# Mutating a minibinder against a PhnB-like domain-containing protein

The target is a bacterial PhnB-like domain-containing protein.

Target sequence: MPRISTYVNFPGNAEEAFLFYQSIFKTEFVNGIQRFGELPVDENQPPVPDSIQHMVLHIELPLLNDHILMASDAPAELGFSVSTGNNMHICVEPDSKEEAQRIFDGLSDGAVITMPIQDMFWGAYYGTLTDQFGINWMITFTAK

Starting binder sequence: QSEKEMIEEAATKKLSEEEYQEVILLTLAFISELFRQGEKGKKERQKYFNLLISTYYNYQRQQQ

Here is the predicted structure of the unmutated complex.
């Protein structure tokens, strides 16, 4: 079955972010949290650095309609360089105005609100924000 | 040259900073996809995890 999923890198706080998203979207991680420290390394090489052993190697959270949000931490301790931009949004279209409001309010904790959620001239209840982890969201609901 | 060969060579090759960034991100994405494969991907994700860590230490030694 064809599907689309979203993969995001975090600088070391993917677990905090996904617990936050889980509390809002009210779904469960697909296979728990896979961490850097849970996979063995070859005896011939030094171990995974202590500072990253708890960080997320792989995590999956279903959002609406089985869309999977996935992530790995890309820690600076391993030389990764994670940056955020303004050119991509995850668009969420719930089944009701009340759910649109609830999800927007949940994501707004610690966020920069770029467009307060409100009735727009084209008939949608719509808002945008950048959340506390640097992810951009567009929440929209249009009555049928 | 395949992305597989690039990842495998990185653990022993001298890397520019741009090459290092490219290969570690690609390797991390490979590992993530191999987790999506479930049990079928177990051997391969272990292989690429070892390569990720080896490449980190190879690059760190290079910078000394």
């Amino acid at each position: 079955m064809p599907r689309i999923s979203t993969y995001v890198n975090f600088p070391g706080n993917a677990e905090e972010a996904f617990l936050f998203y889980q509390s809002i979207f009210k779904t469960e991680f697909v296979n728990g949290i896979q961490r850097f420290g849970e996979l063995p390394v070859d005896e011939n090489q030094p171990p995974v650095p202590d500072s990253i052993q708890h960080m997320v190697l792989h995590i999956e959270l279903p959002l609406l309609n089985d869309h999977i949000l996935m992530a790995s931490d890309a820690p600076a301790e391993l030389g990764f360089s994670v940056s955020t931009g303004n050119n991509m949004h995850i668009c969420v279209e719930p089944d009701s105005k009340e759910e649109a409001q609830r999800i927007f309010d949940g994501l707004s904790d610690g966020a920069v609100i770029t467009m307060p959620i409100q009735d727009m001239f084209w008939g949608a209840y719509y808002g945008t924000l950048t959340d506390q982890f640097g992810i951009n969201w567009m929440i929209t609901f249009t009555a049928k | 040259q395949s992305e597989k060969e690039m990842i495998e060579e990185a653990a022993t090759k001298k890397l520019s900073e741009e090459e290092y960034q490219e290969v570690i991100l690609l390797t991390l994405a490979f590992i993530s996809e191999l987790f999506r494969q479930g049990e079928k991907g177990k051997k391969e994700r272990q292989k690429y995890f070892n390569l990720l860590i080896s490449t980190y230490y190879n690059y760190q030694r290079q910078q000394q």

All structures and effects on binding described here are computed predictions rather than measurements.

## 1. R36F and S54A

If R36F and S54A are introduced into the starting binder, the predicted verdict for binding is severe impairment. The binder's R36, on helix 2, rests against the target's M70, close to another positive charge, the target's R3. The binder's S54, on helix 3, forms a hydrogen bond with the target's Q45.

Both mutations replace a polar side chain with a nonpolar one. The resulting design cannot be placed reliably on the target, so there are no new contacts to inspect, and the blame cannot be divided between the two changes. Neither is kept.

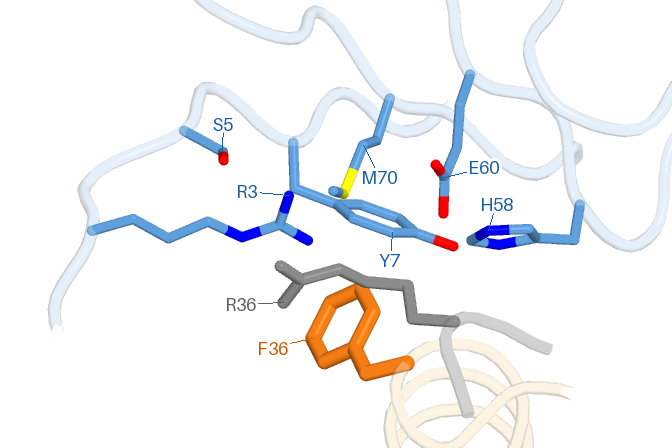
The binder's R36F mutation, with the old side chain in gray, the new one in orange, and target residues including R3, Y7, H58 and M70 in blue. Here and below, any dashes link polar atoms that lie close in one sampled model; only those that persist from model to model count as bonds in the text.

## 2. R36F and Q37K

In the calculations, R36F together with Q37K is predicted to weaken binding drastically. The binder's Q37 sits next to R36 on helix 2 but has no consistent partner on the target. Lysine there restores the net charge lost with the arginine, yet once again no dependable bound arrangement emerges.

That suggests the trouble goes beyond overall charge, and suspicion falls on the phenylalanine shared with the previous design. The starting sequence remains the best design so far.

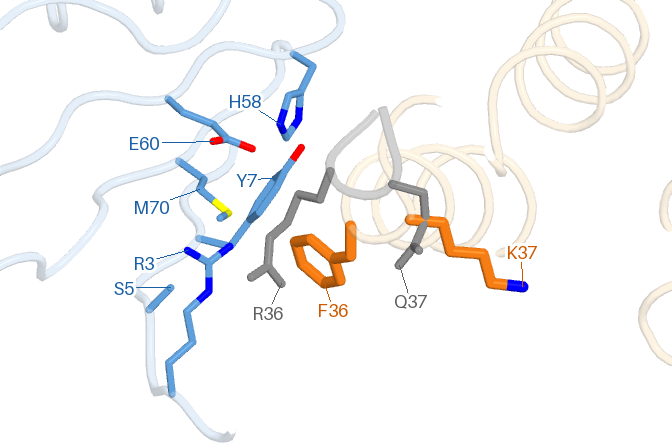
The binder's R36F and Q37K mutations, shown with target residues including R3, H58, E60 and M70.

## 3. R36E

My guess from the prediction is that R36E weakens binding. On paper the swap is attractive: the binder's arginine sits near the like charge of the target's R3, and glutamate turns that pairing into a salt bridge while keeping the contact with the target's M70.

However, the glutamate also lands near the target's negatively charged E60, so it may simply exchange one repulsion for another. Helix 2 shifts its contacts too, with the binder's L28 leaving the target's F80 and meeting the target's F36, while the binder's Q21 picks up F80. The arginine stays.

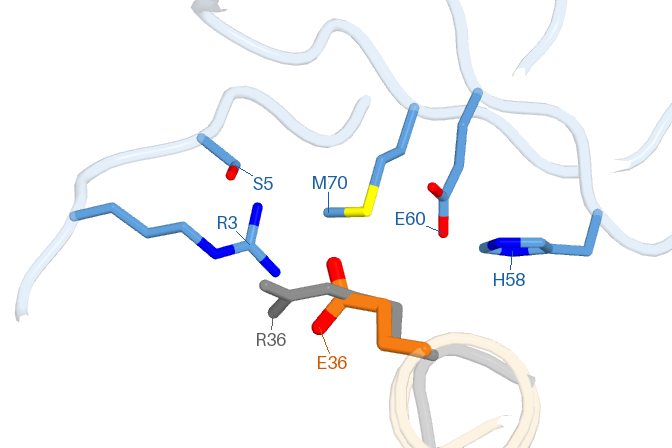
The binder's R36E mutation among the target's R3, S5, H58, E60 and M70.

## 4. R36F

What R36F alone produces, where the target is concerned, is much weaker predicted binding. With arginine, binder position 36 lies against the target's M70. With phenylalanine, the binder's whole placement becomes uncertain.

This mutation is therefore enough to cause the kind of loss seen in designs 1 and 2. A plausible reason is that a broad, rigid ring suits this partly charged patch less well than a flexible chain with a polar tip. The mutation is dropped.

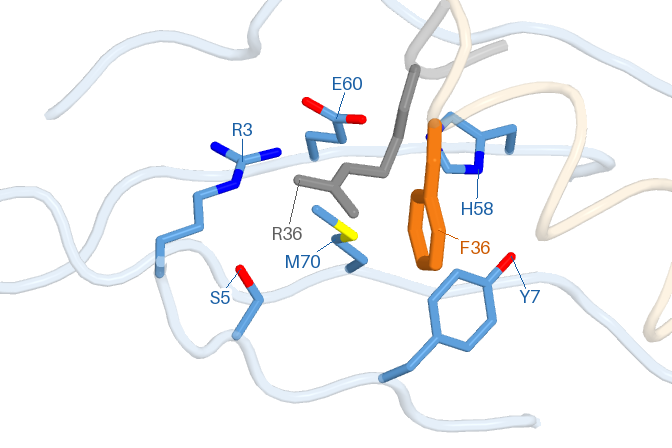
The binder's R36F mutation with the target's R3, S5, Y7, H58, E60 and M70.

## 5. S32I

The S32I variant is expected to show far weaker binding than the best design so far. The binder's S32, on helix 2, tucks against the target's Y7 and forms a hydrogen bond with the target's H58.

Isoleucine has no hydroxyl to make that bond, and it adds branched bulk right beside the backbone. Either change could matter, but the prediction offers no trustworthy complex in which to tell them apart. Serine is retained.

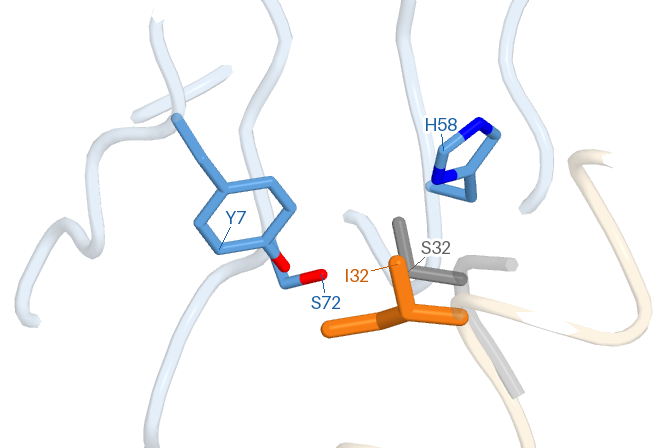
The binder's S32I mutation beside the target's Y7, H58 and S72.

## 6. L25Y

Here's the takeaway for L25Y: predicted binding improves. The binder's L25, on helix 2, leans on F80 in a target loop. Tyrosine preserves that contact and adds a hydrogen bond to the backbone of the target's S81. Elsewhere, the binder's S54 loses its hydrogen bond to the target's Q45.

Tyrosine seems a reasonable match for this spot, with a ring for the nonpolar neighbor and a hydroxyl for the exposed backbone, although that does not establish the new bond as the cause of the gain. L25Y is carried forward.

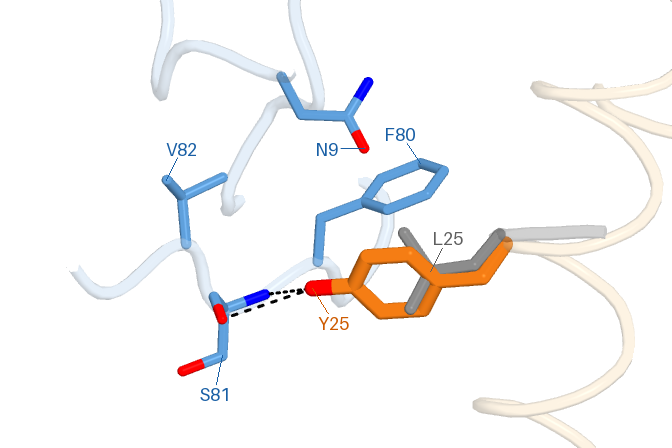
The binder's L25Y mutation near the target's N9, F80, S81 and V82.

## 7. M6I and Q46N

If M6I and Q46N are added, the computed verdict for binding is improvement. Binder position 6, on helix 1, makes no lasting contact with the target as either methionine or isoleucine. On helix 3, the binder's Q46 touches the target's P40 and hydrogen bonds to its backbone. The shorter asparagine stays against P40 but gives up the bond.

The binder's N50, a turn along the helix, now bonds to the backbone of the target's P40 and D42 and lies against V41 between them, in place of its earlier bond to the D42 side chain. Shortening residue 46 may let N50 settle closer to this loop, but neither mutation is tested alone, so the gain belongs to the pair. Both join L25Y in the best design so far.

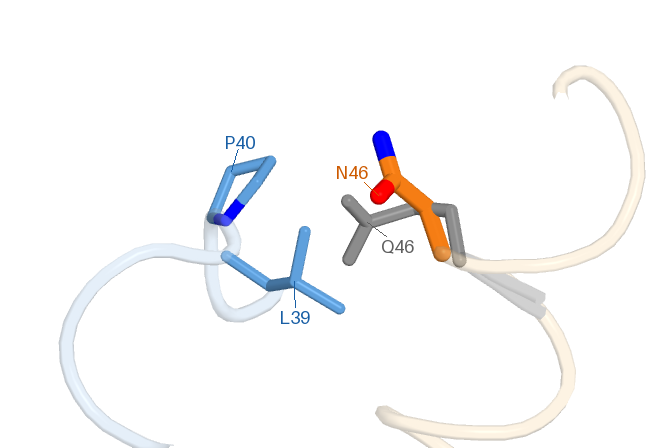
The binder's Q46N mutation next to the target's L39 and P40.

## 8. A29P

In the calculations, A29P is predicted to strengthen binding. The binder's A29, on helix 2, only grazes the target's Y7, whereas proline sits properly against it. The binder's S32 also gains a hydrogen bond to the target's S72, and the binder's R36 comes near the target's R3, as it does in the starting design.

Proline is usually risky in a helix because it lacks a backbone NH and tends to introduce a bend. Here its compact ring may supply useful surface for the aromatic Y7, perhaps with a small adjustment of the helix. A29P is kept alongside M6I, L25Y and Q46N.

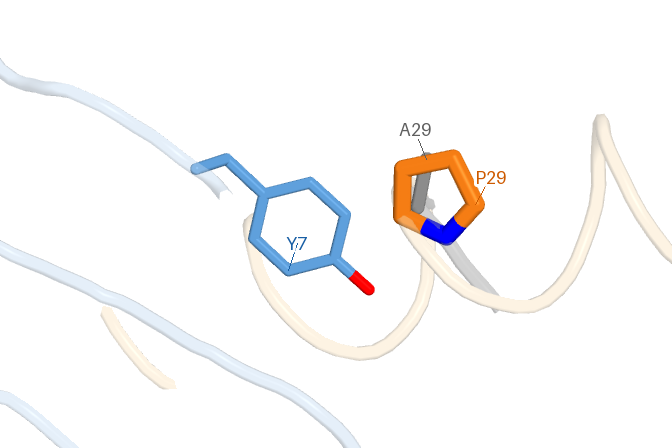
The binder's A29P mutation and the target's Y7.

## 9. R36F on the updated binder

What R36F produces in this updated binder is much weaker modelled binding. This time there is a complex to examine. The phenylalanine keeps the arginine's contact with the target's M70 and also reaches the target's Y7 and H58.

Its neighbors appear to pay for that. The binder's P29 loses the target's Y7, the binder's L28 loses the target's S72, and the binder's S32 bonds to the target's Y7 instead of H58. A new hydrogen bond from the binder's S54 to the target's Q45 does not rescue the design. The ring probably crowds an area that helix 2 already fills well, and it is not kept.

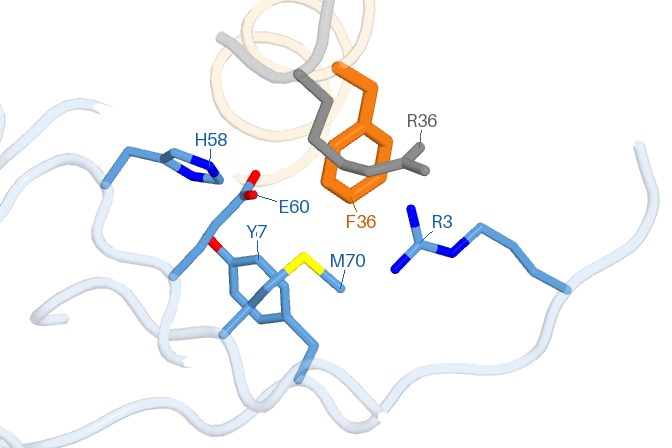
The binder's R36F mutation among the target's R3, Y7, H58, E60 and M70.

## 10. Y25L

The Y25L variant is expected to show binding on par with the best design so far. Returning the binder's original leucine removes the hydrogen bond to the backbone of the target's S81 but preserves the contact with the target's F80.

This qualifies the lesson of design 6. Tyrosine helps in that earlier sequence, yet its extra bond looks dispensable once the other mutations are present. The contacts do not explain the difference. With no gain from reverting, Y25 stays.

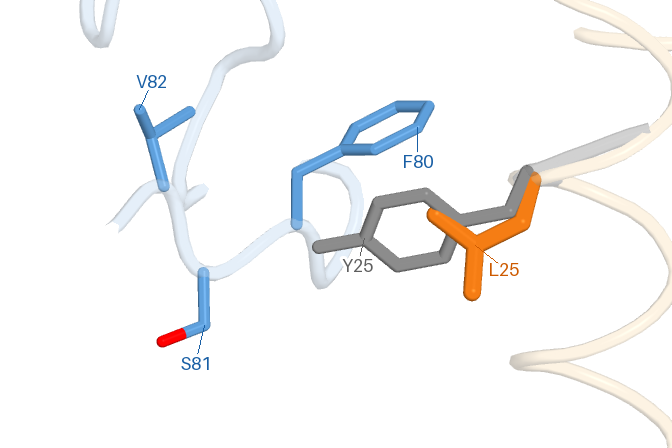
The binder's Y25L mutation beside the target's F80, S81 and V82.

## 11. R36F and S54A on the updated binder

Here's the takeaway for R36F with S54A: predicted binding deteriorates sharply. The phenylalanine touches the target's H58 as well as M70, and the binder's L28, P29 and S32 lose the same contacts as in design 9. On helix 3, the binder's S54 has a backbone hydrogen bond with the target's Q45, while alanine merely brushes that residue.

Since R36F causes a large loss alone, this says little about alanine, except that it fails to compensate. Both mutations are discarded.

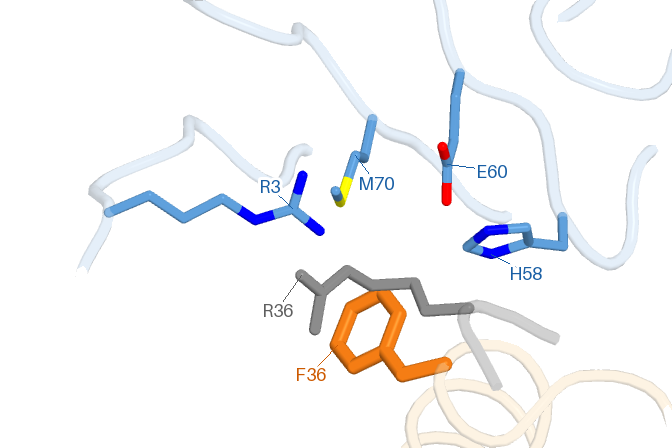
The binder's R36F mutation near the target's R3, H58, E60 and M70.

## 12. S32L

If S32L is introduced, the predicted verdict is a large loss of binding. The binder's serine touches the target's Y7 and hydrogen bonds to the target's H58 and S72. Leucine contacts all of these, plus the target's L57, but its side chain cannot form the bonds. Meanwhile, the binder's L28 comes away from the target's S72 and A74, and the binder's P29 from Y7.

Together with S32I, this suggests a tight, polar site where a larger nonpolar group props the helix away from the surface. Serine stays.

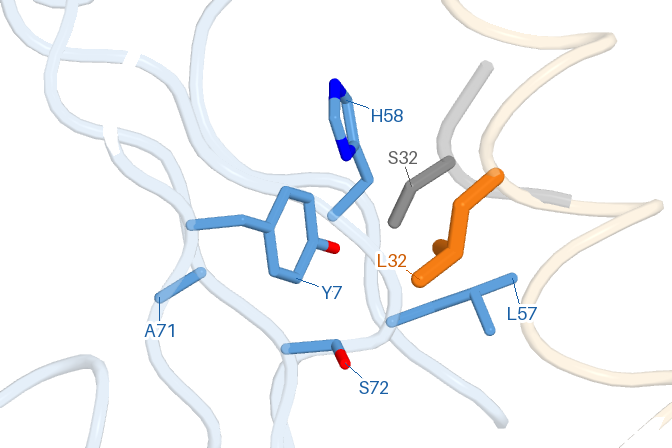
The binder's S32L mutation with the target's Y7, L57, H58, A71 and S72.

## 13. R36F and Q60K

In the calculations, R36F paired with Q60K is predicted to weaken binding greatly. Binder position 60, on helix 3, has no regular target partner before or after the change. The phenylalanine again adds the target's H58 to the M70 contact, and the disruption at the binder's L28, P29 and S32 recurs.

The familiar pattern points to R36F as the likely cause, with no rescue from a positive charge placed elsewhere. Neither mutation is carried forward.

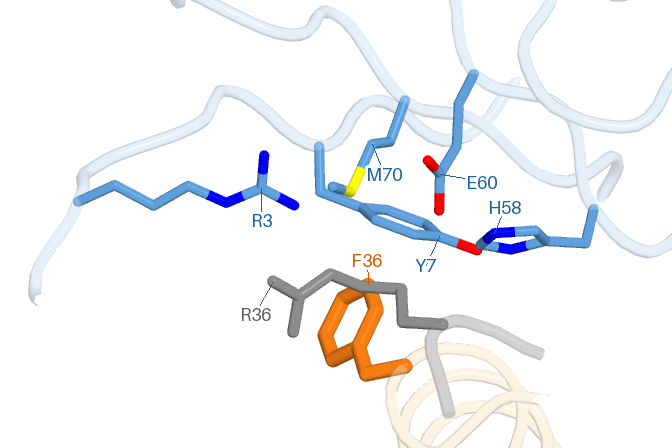
The binder's R36F mutation alongside the target's R3, Y7, H58, E60 and M70.

## 14. Y20M and F35L

My reading of the prediction is that Y20M with F35L weakens binding. Both lie on the binder's helix 2. Y20 hydrogen bonds to the backbone of the target's L78, whereas methionine only rests against the target's L78 and G79. F35 spreads across the target's Q34, L39, L57 and H58, and the smaller leucine retains just L57 and H58.

The binder's Y25 also loses its hold on the target's F80 and S81, while the binder's Q21, I24 and L28 rearrange their contacts. The missing hydroxyl, the missing ring at position 35, or both could be responsible. Y20 and F35 are retained.

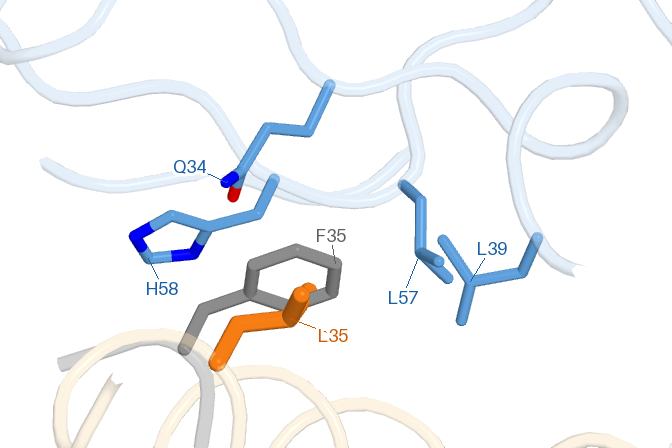
The binder's F35L mutation among the target's Q34, L39, L57 and H58.

## 15. F30S

What F30S produces is essentially unaltered predicted binding. Although the binder's F30 belongs to helix 2, neither it nor the serine engages the target consistently, which probably explains why such a large chemical change is tolerated. Whether the ring helps the binder fold is a separate question. The mutation is not adopted.

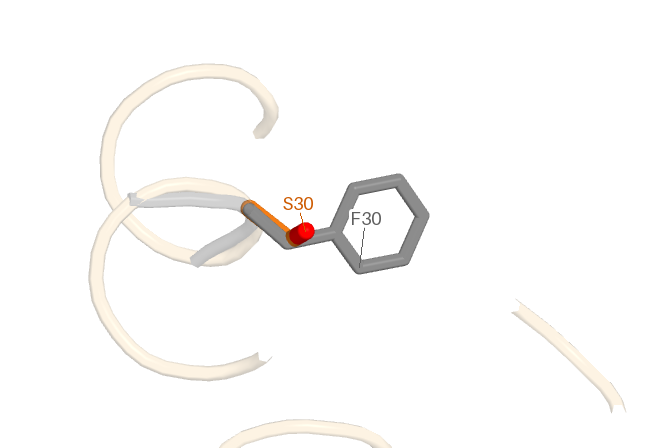
The binder's F30S mutation, with no target residue close enough to be drawn.

## 16. Q60K

The Q60K variant is expected to bind about as well as the best design so far. Near the end of the binder's helix 3, neither glutamine nor lysine finds a stable partner on the target, so the added charge seems to have little to act on. This supports attributing the loss in design 13 to R36F. Q60 stays.

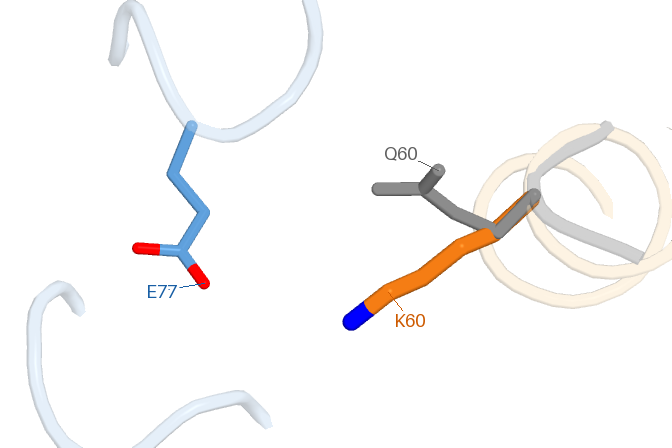
The binder's Q60K mutation and the target's E77.

## 17. R36Q

Here's the takeaway for R36Q: predicted binding holds roughly steady. Glutamine keeps the contact with the target's M70 and removes the positive charge near the target's R3.

The arginine's charge therefore appears neither essential nor very costly. Between the target's R3 and E60, a flexible side chain can apparently be positive or neutral, while negative glutamate fares worse and bulky phenylalanine far worse. R36 is kept.

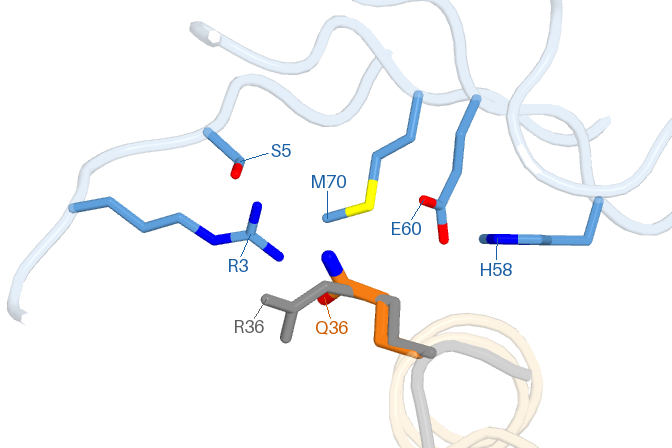
The binder's R36Q mutation with the target's R3, S5, H58, E60 and M70.

## What this target wants from a binder

The best design overall carries M6I, L25Y, A29P and Q46N. It is predicted to bind far better than the starting sequence, and its interface is modelled with confidence.

Final binder sequence: QSEKEIIEEAATKKLSEEEYQEVIYLTLPFISELFRQGEKGKKERNKYFNLLISTYYNYQRQQQ

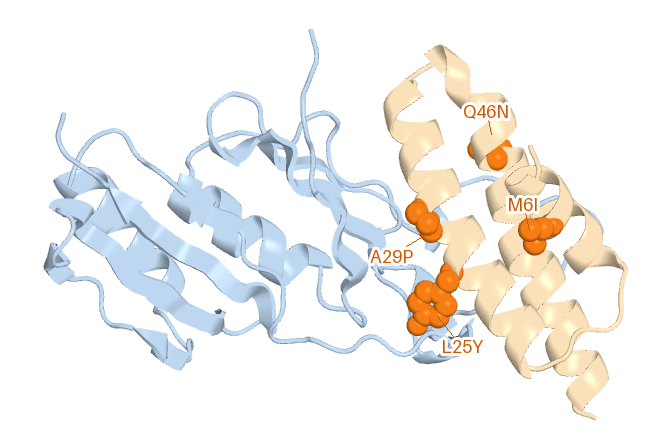
The whole final complex, with the target in pale blue, the binder in pale orange, and side chains that differ from the start as orange spheres.

The predictions favor a close fit along the binder's helix 2. That means proline at 29 against the target's Y7, and a small, polar serine at 32 bonding to the target's H58 and S72. Around them, the binder's nonpolar I24, L28, I31 and F35 cover a surface that includes the target's F80 and L57. Tyrosine or leucine serves at binder position 25 in the final sequence, and arginine or glutamine at 36. The binder's Y20 and Q21 supply hydrogen bonds to the target's backbone at L78 and G79.

On helix 3, the favored design has asparagines at 46 and 50 along the target loop around P40, though Q46N is only tested together with M6I. The binder's F49, I53, Y56 and Y57 add broad nonpolar contact, but their importance is untested. Binder positions 30 and 60 tolerate the changes tried.

The predictions argue against bulky nonpolar residues at binder position 32, phenylalanine or glutamate at 36, and replacing Y20 and F35 together with methionine and leucine. Above all, they disfavor side chains that gain contacts of their own while dislodging their neighbors from the target.